Tuning a nanobody against a bacterial YCII-related protein

The starting design was a 126-residue nanobody that lay against a bacterial YCII-related domain-containing protein mainly through its long CDR3 loop. All structures and outcomes here were computed, so they are plausible predictions that no experiment has checked.

Target: MKEFSLLFRMDITSEEAQPSPELLQTYLAQWSTWISKLSNQEVLAPGGNHFSREGKVLRSNNEITDGPYTAQQQSVAGYILVYAQDLEAASVLASECPILQGENTSVEVREIAVPGKL

Starting nanobody: AVQLQASGGGFVQPGGSLRLSCAASGFTLSDYNMGWFRQAPGKEREFVSAISGSGGSTYYADSVKGRFTISRDNSKNTVYLQMNSLRAEDTATYYCARVVFLGLYYDEPQPVPDVWGQGTQVTVSS

Co-folded model of the target and the binder:
Amino acid sequence: MKEFSLLFRMDITSEEAQPSPELLQTYLAQWSTWISKLSNQEVLAPGGNHFSREGKVLRSNNEITDGPYTAQQQSVAGYILVYAQDLEAASVLASECPILQGENTSVEVREIAVPGKL
Amino acid sequence: AVQLQASGGGFVQPGGSLRLSCAASGFTLSDYNMGWFRQAPGKEREFVSAISGSGGSTYYADSVKGRFTISRDNSKNTVYLQMNSLRAEDTATYYCARVVFLGLYYDEPQPVPDVWGQGTQVTVSS
Repeated sequence: MKEFSLLFRMDITSEEAQPSPELLQTYLAQWSTWISKLSNQEVLAPGGNHFSREGKVLRSNNEITDGPYTAQQQSVAGYILVYAQDLEAASVLASECPILQGENTSVEVREIAVPGKL
Repeated sequence: AVQLQASGGGFVQPGGSLRLSCAASGFTLSDYNMGWFRQAPGKEREFVSAISGSGGSTYYADSVKGRFTISRDNSKNTVYLQMNSLRAEDTATYYCARVVFLGLYYDEPQPVPDVWGQGTQVTVSS
């Protein structure tokens, strides 16, 4: 089994991009169901978390900007770690993520590399 | 197997106090956020309190702020909910849960639980 990071991206800076209170309750129930499924299948690794909307981006040209890194109106909102046989299997797990019901959202699936063997 | 065992419920008069405990097994408590939820008869389960994996951040529903205190003892792999100044509306079954996120969509806590304990009944009645 290999370990993968699932990075959840959405617009975390605008209030208009956040779900309504009613939709939020639906999303949270779906998230709990999905995460519980991963846990019951013993493929959820420890270490997942979420980020605040505050941040800084330090760039190689010595520029520093406030806020999270944002591209295409998306920033990383949180992440989990999962176990899977390969990238395709990890992508199948990620395909059920509730964030994908939102507009302009994504789940990036990346393998955790073994240090010194790249 | 991951298991959560909630205990410490009972009957208490208004203004009284109770301390709930949630013993965790099958995982390291400090690796996860933990939470307390409650469900009164005929109502949906609602968030009560949460504590970060480090124990450095605590969160409370508005209805319990100033009366309830969440804490953790990682050496005992246990989370606690100290409930003071109890009111009739605090009557519910209380559940502890392992929480993956404390807030994904907003700055306020929106816990996403993945493992639930069995409930313990708290009844506040004169």

Residues are numbered sequentially along each chain, not by an antibody scheme. In CDR3, Phe101 reached the target's strands around Phe8, His50 and Ile80 and touched Trp31 on a helix. The binder's Tyr105 lay among target Met10, Pro19, Leu24, Tyr27 and Trp31, while the end of CDR3 followed the helix toward Ser39. From CDR1, Asp31 and Tyr32 rested on target Pro46. Each trial changed the best design so far, called the parent sequence.

The first trial, Y105I+Q110W, scored below the parent sequence. The binder's Tyr105 had hydrogen-bonded to target Trp31, but isoleucine kept only the contact with Pro19. Trp110 met target Leu24 and Leu28 as glutamine had, and the nanobody shifted. The smaller side chain at 105 was a plausible cause, though the changes were not separated.

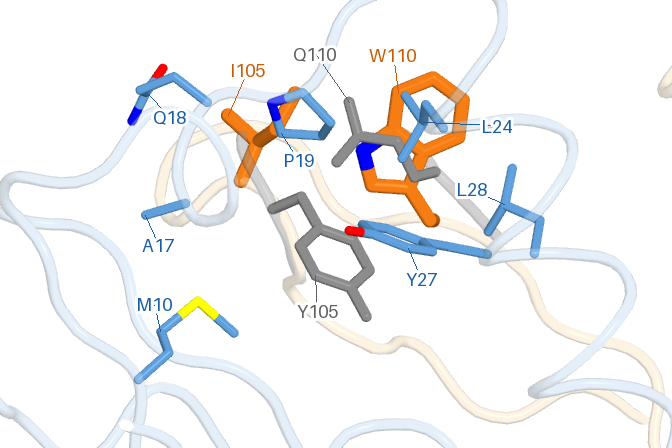
Y105I+Q110W near target Pro19, Leu24 and Leu28, with old side chains gray, new ones orange and target residues blue. In every panel, a dashed line is a polar contact in that particular model; only those that persist from model to model count as bonds in the text.

With N33A+Y106K, predicted binding was reduced. In CDR1, Asn33 had only grazed target Asn49, and alanine made no lasting contact. Lys106 formed a salt bridge to target Glu15 and stayed against Gln18, but gave up the tyrosine's contacts with Pro19 and Leu24. The charge pair may have been poor compensation for a broad ring.

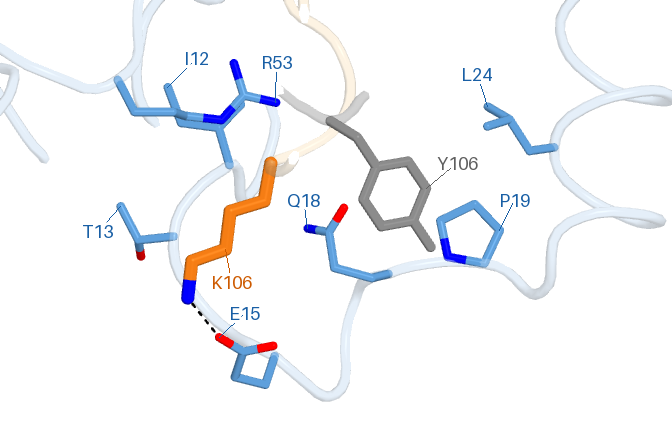
Y106K beside target Glu15, Gln18, Pro19 and Leu24.

Y105F lowered computed binding. Without its hydroxyl, the binder's ring stayed against target Met10, Pro19 and Tyr27 but lost Leu24 and Trp31, including the hydrogen bond. That bond may have helped seat this version of the loop.

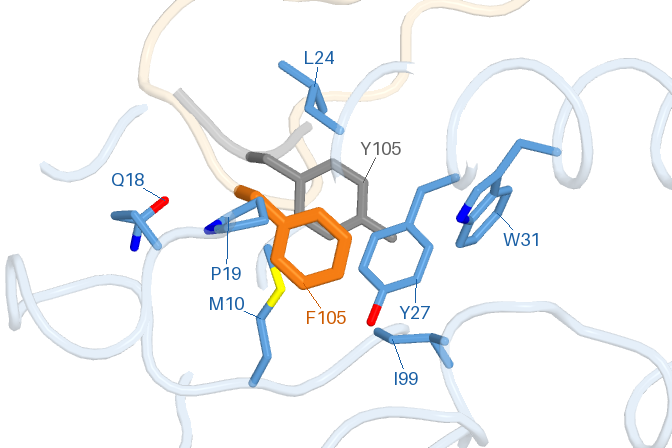
Y105F among target Met10, Pro19, Tyr27 and Trp31.

F101L+L104F left predicted binding about the same. Leu101 lost the ring's contacts and made only a backbone hydrogen bond to target His50. Meanwhile Phe104 kept the old leucine's hold on target Trp31 and Ala77 and added Phe8 and Met10, so one ring may have stood in for the other.

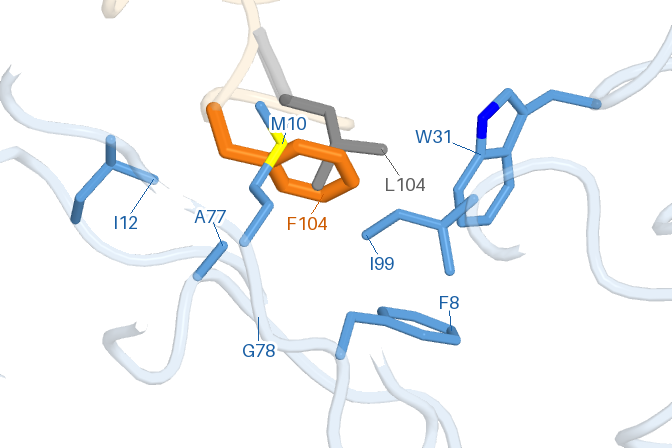
L104F with target Phe8, Met10, Trp31 and Ala77.

F101Y was expected to hurt. Tyr101 retained only target His50, and its binder neighbour Leu102 lost hold of that histidine. The largely hydrophobic patch around target Phe8, Trp31 and Ile80 probably accommodated the extra hydroxyl poorly.

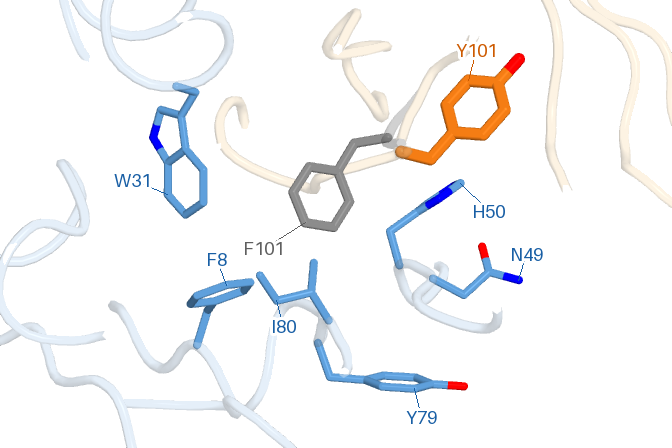
F101Y with target Phe8, Trp31, His50 and Ile80.

F101L+L104P scored about level with the parent sequence. Leu101 touched target His50, and Pro104 exchanged target Trp31 and Ala77 for Met10. No new ring compensated this time, which suggested that Phe101 was more replaceable than its initial contacts implied.

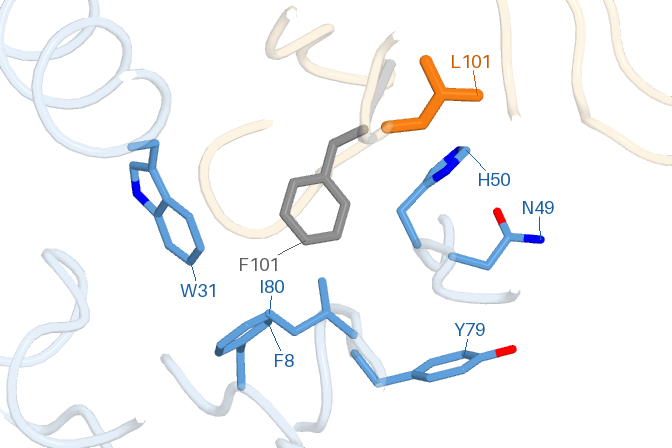
F101L near target Trp31, His50 and Tyr79.

Computed binding fell sharply with F101Q+L102N. Both original binder residues had leaned on target His50, with Phe101 also reaching the hydrophobic patch. The variant could not be placed reliably, so its contacts were unknown, but polar amides plausibly suited this surface badly.

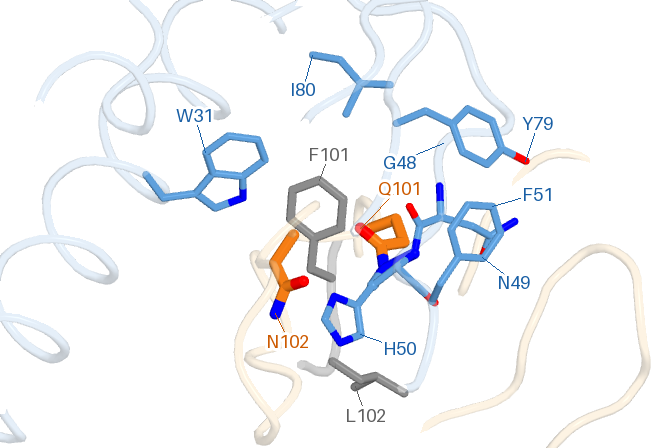
F101Q+L102N with target Trp31, His50 and Ile80.

P113M made little difference to predicted binding. The backbone of binder Pro113 had hydrogen-bonded to target Ser32, whereas methionine only brushed Ser32 and Ser36. Neither the proline ring nor that bond appeared essential.

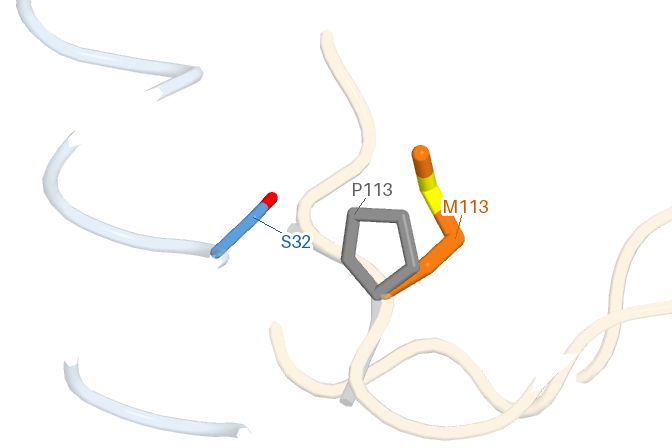
P113M beside target Ser32.

Y32E+R98H scored far below the parent sequence. The changes removed a CDR1 ring from target Pro46 and a CDR3 arginine that hydrogen-bonded to target Ser39. No dependable arrangement of the complex emerged, and either change could have been responsible.

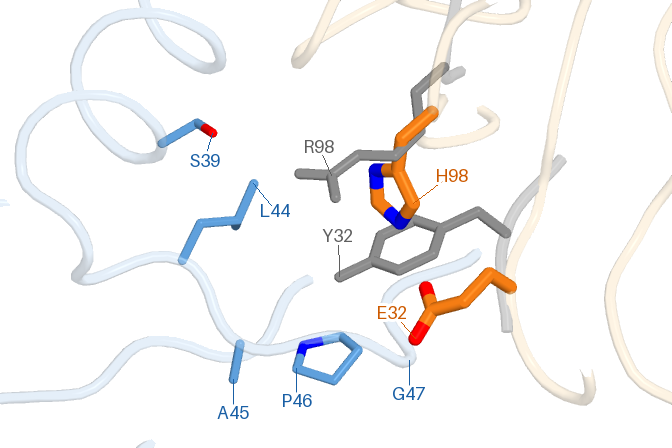
Y32E+R98H near target Ser39, Leu44 and Pro46.

The Y32R variant was predicted to bind more weakly. Arginine still reached target Pro46, so the local contacts did not explain the drop. Aromatic rings often stack well against proline, and a flexible, charged chain may have been a poorer match.

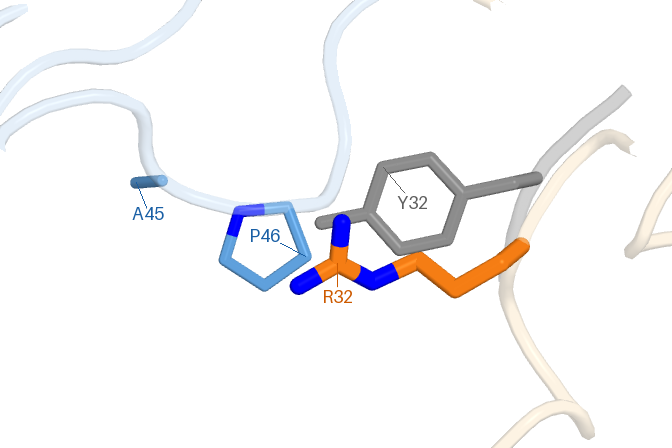
Y32R beside target Ala45 and Pro46.

Y105L reduced predicted binding. Leucine held only target Leu24, and the nanobody shifted, bringing its Leu104 against target Leu24 and Leu28. Like isoleucine, leucine seemed unable to span the space that a ring filled at 105.

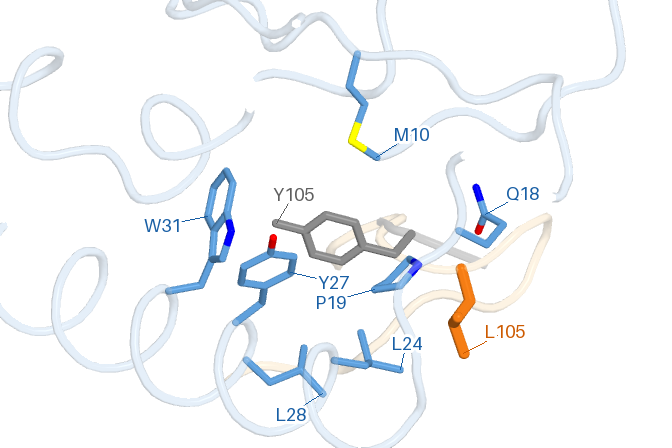
Y105L among target Pro19, Leu24, Tyr27 and Trp31.

D114G raised computed binding and was carried forward. Near the end of CDR3, the aspartate had touched target Ile35 and hydrogen-bonded to Ser39, while glycine kept only the backbone bond to Ser36. Elsewhere, binder Leu102, Leu104 and Pro109 gained target Trp31, Leu28 and His50, respectively. Phe101 let go of target Phe8, Trp31 and Asn49, as it had in some lower-scoring variants, so that loss was a poor guide to outcome. Shedding a charge or freeing the backbone may have let the loop settle against the helix.

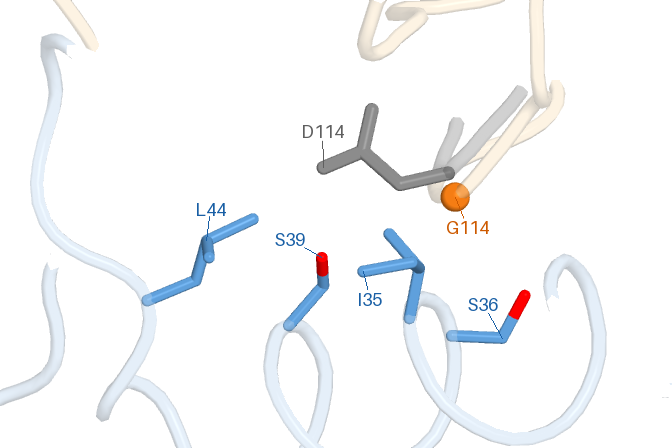
D114G with target Ile35, Ser36 and Ser39.

P111A+V112I scored above the new parent sequence, and both changes were kept. Binder position 111 made no persistent contact before or after. Ile112 preserved valine's contacts with target Trp31 and Ser32 and extended to Ile35, while Phe101 picked up target His50. Fuller hydrophobic contact with the helix was one possible reason, although removing the proline could also have relaxed the loop.

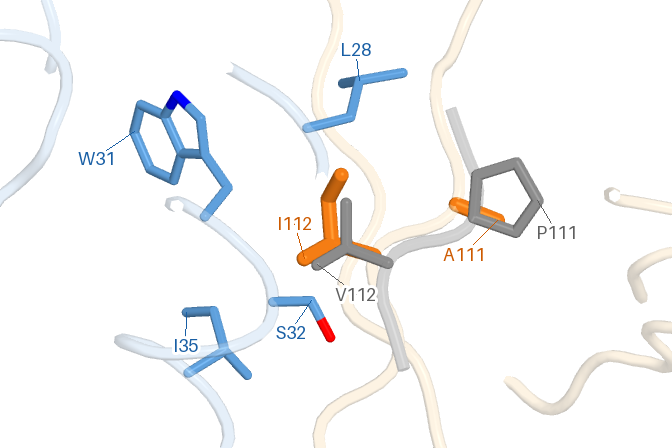
P111A+V112I near target Trp31, Ser32 and Ile35.

Predicted binding was greatly reduced by V100K. The binder's valine had rested on target Ile35, whereas lysine stretched to Leu44 and hydrogen-bonded to the backbone of Ala45 and Gly47. The new bonds probably did not repay the cost of putting a charge among hydrophobic side chains.

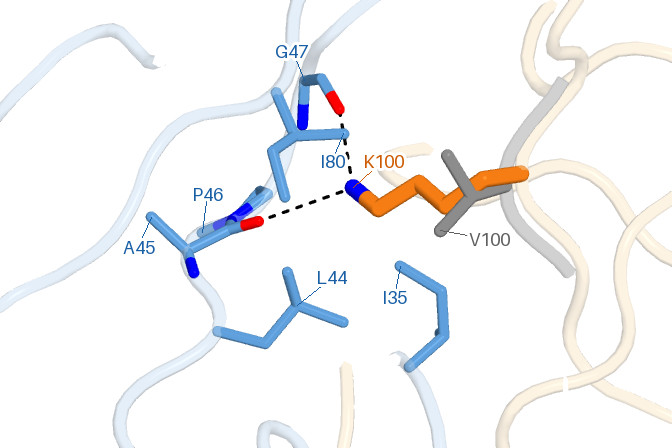
V100K with target Ile35, Leu44, Ala45 and Gly47.

F101L+G114D sent computed binding down. Leu101 touched target His50 just as phenylalanine had. The restored Asp114 met target Ile35, Ser39 and Leu44 but lacked glycine's bond to Ser36, and binder Pro113 no longer pressed on target Ser32. Since F101L had been tolerated in earlier pairs and D114G had helped alone, aspartate was the likelier cause.

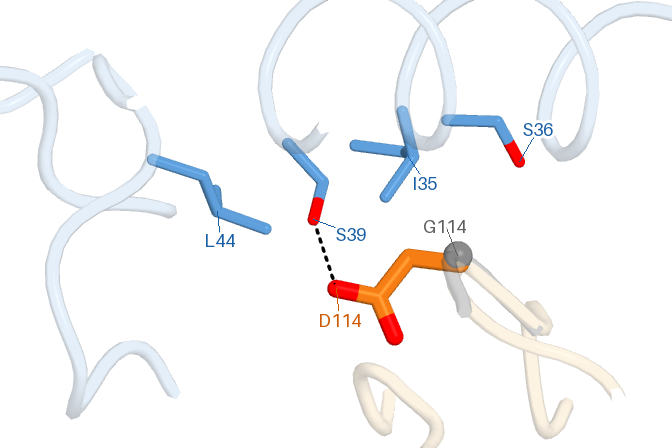
G114D with target Ile35, Ser36, Ser39 and Leu44.

Y105F, tried again on the current parent sequence, left predicted binding essentially unchanged. The binder's ring kept target Pro19 and Tyr27 while losing Met10, Leu24 and the hydrogen bond to Trp31. The same change had hurt earlier, so the hydroxyl's value apparently depended on the rest of the loop.

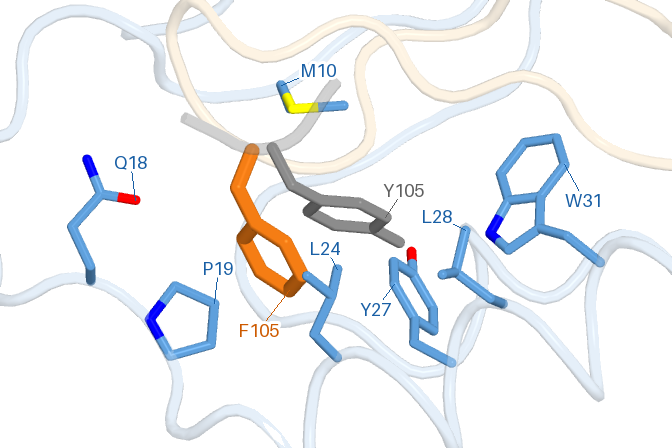
Y105F near target Pro19, Leu24, Tyr27 and Trp31.

D107Q improved predicted binding and joined the parent sequence. Binder Asp107 had lain against target Arg53, though no longer through the salt bridge seen in the starting design. Glutamine only skimmed target Pro19, Leu24 and His50, and binder Tyr106 lost a backbone bond to target Gln18. These contacts did not account for the gain.

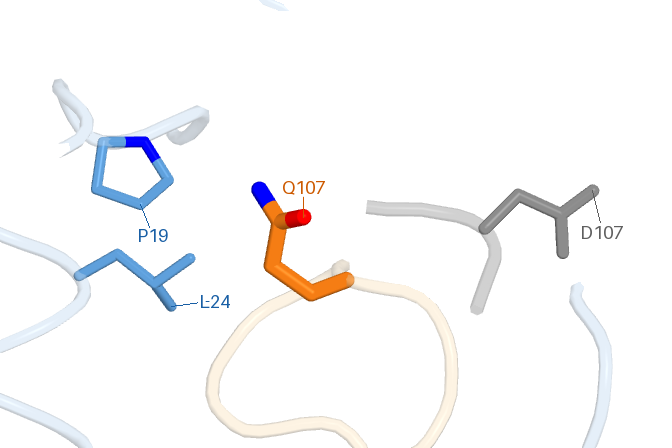
D107Q near target Pro19 and Leu24, with the old binder laid onto the new pose.

V100E scored below that parent sequence. The binder's valine had by then been only lightly touching target Ile35, Leu44 and Ile80, and glutamate made firmer contact with Ile35 and Leu44. As with lysine, a charge seemed unwelcome in these nonpolar surroundings.

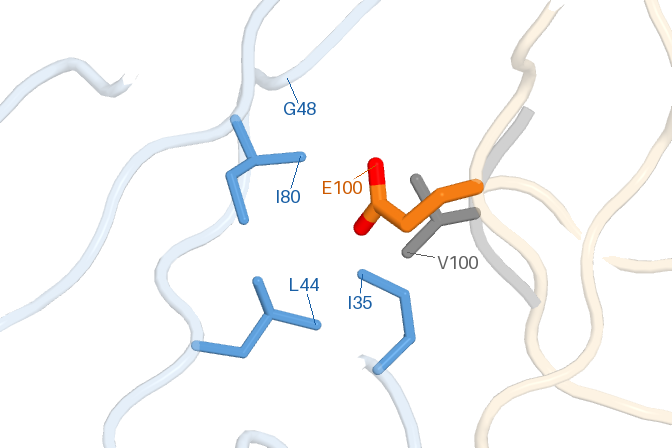
V100E among target Ile35, Leu44 and Ile80.

The best design overall carried D107Q+P111A+V112I+D114G. It scored far above the start, with moderate confidence in its predicted interface.

Final nanobody: AVQLQASGGGFVQPGGSLRLSCAASGFTLSDYNMGWFRQAPGKEREFVSAISGSGGSTYYADSVKGRFTISRDNSKNTVYLQMNSLRAEDTATYYCARVVFLGLYYQEPQAIPGVWGQGTQVTVSS

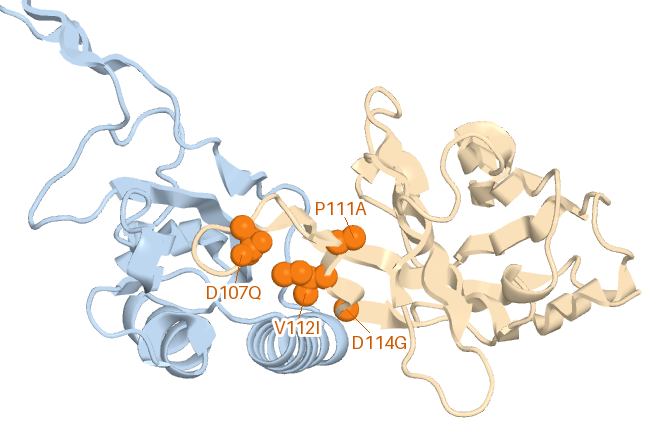
The whole final complex, with the target pale blue, the binder pale orange and side chains that differ from the start as orange spheres.

The predictions favored a CDR3 that spread hydrophobic side chains around target Trp31. In the final design, Leu102, Leu104 and Ile112 all touched it and between them reached target Phe8, Tyr27, Leu28 and Ile35. Binder Pro109 lay on target His50, and the backbones of Gly103, Tyr106, Pro113 and Gly114 bonded to target His50, Arg53, Ser32 and Ser36, respectively. An aromatic ring was preferred at binder position 105, against target Tyr27, as was tyrosine at 32, against target Pro46. Glycine at 114 and glutamine at 107 each scored above aspartate, while 101 accepted phenylalanine or, in paired changes, leucine.

The predictions disfavored either charge at binder position 100, charged replacements at 32, aliphatic side chains at 105, tyrosine at 101, and polar amides at 101 and 102 together. Matching the chemistry of the target's surface appeared to matter more than adding hydrogen bonds or salt bridges.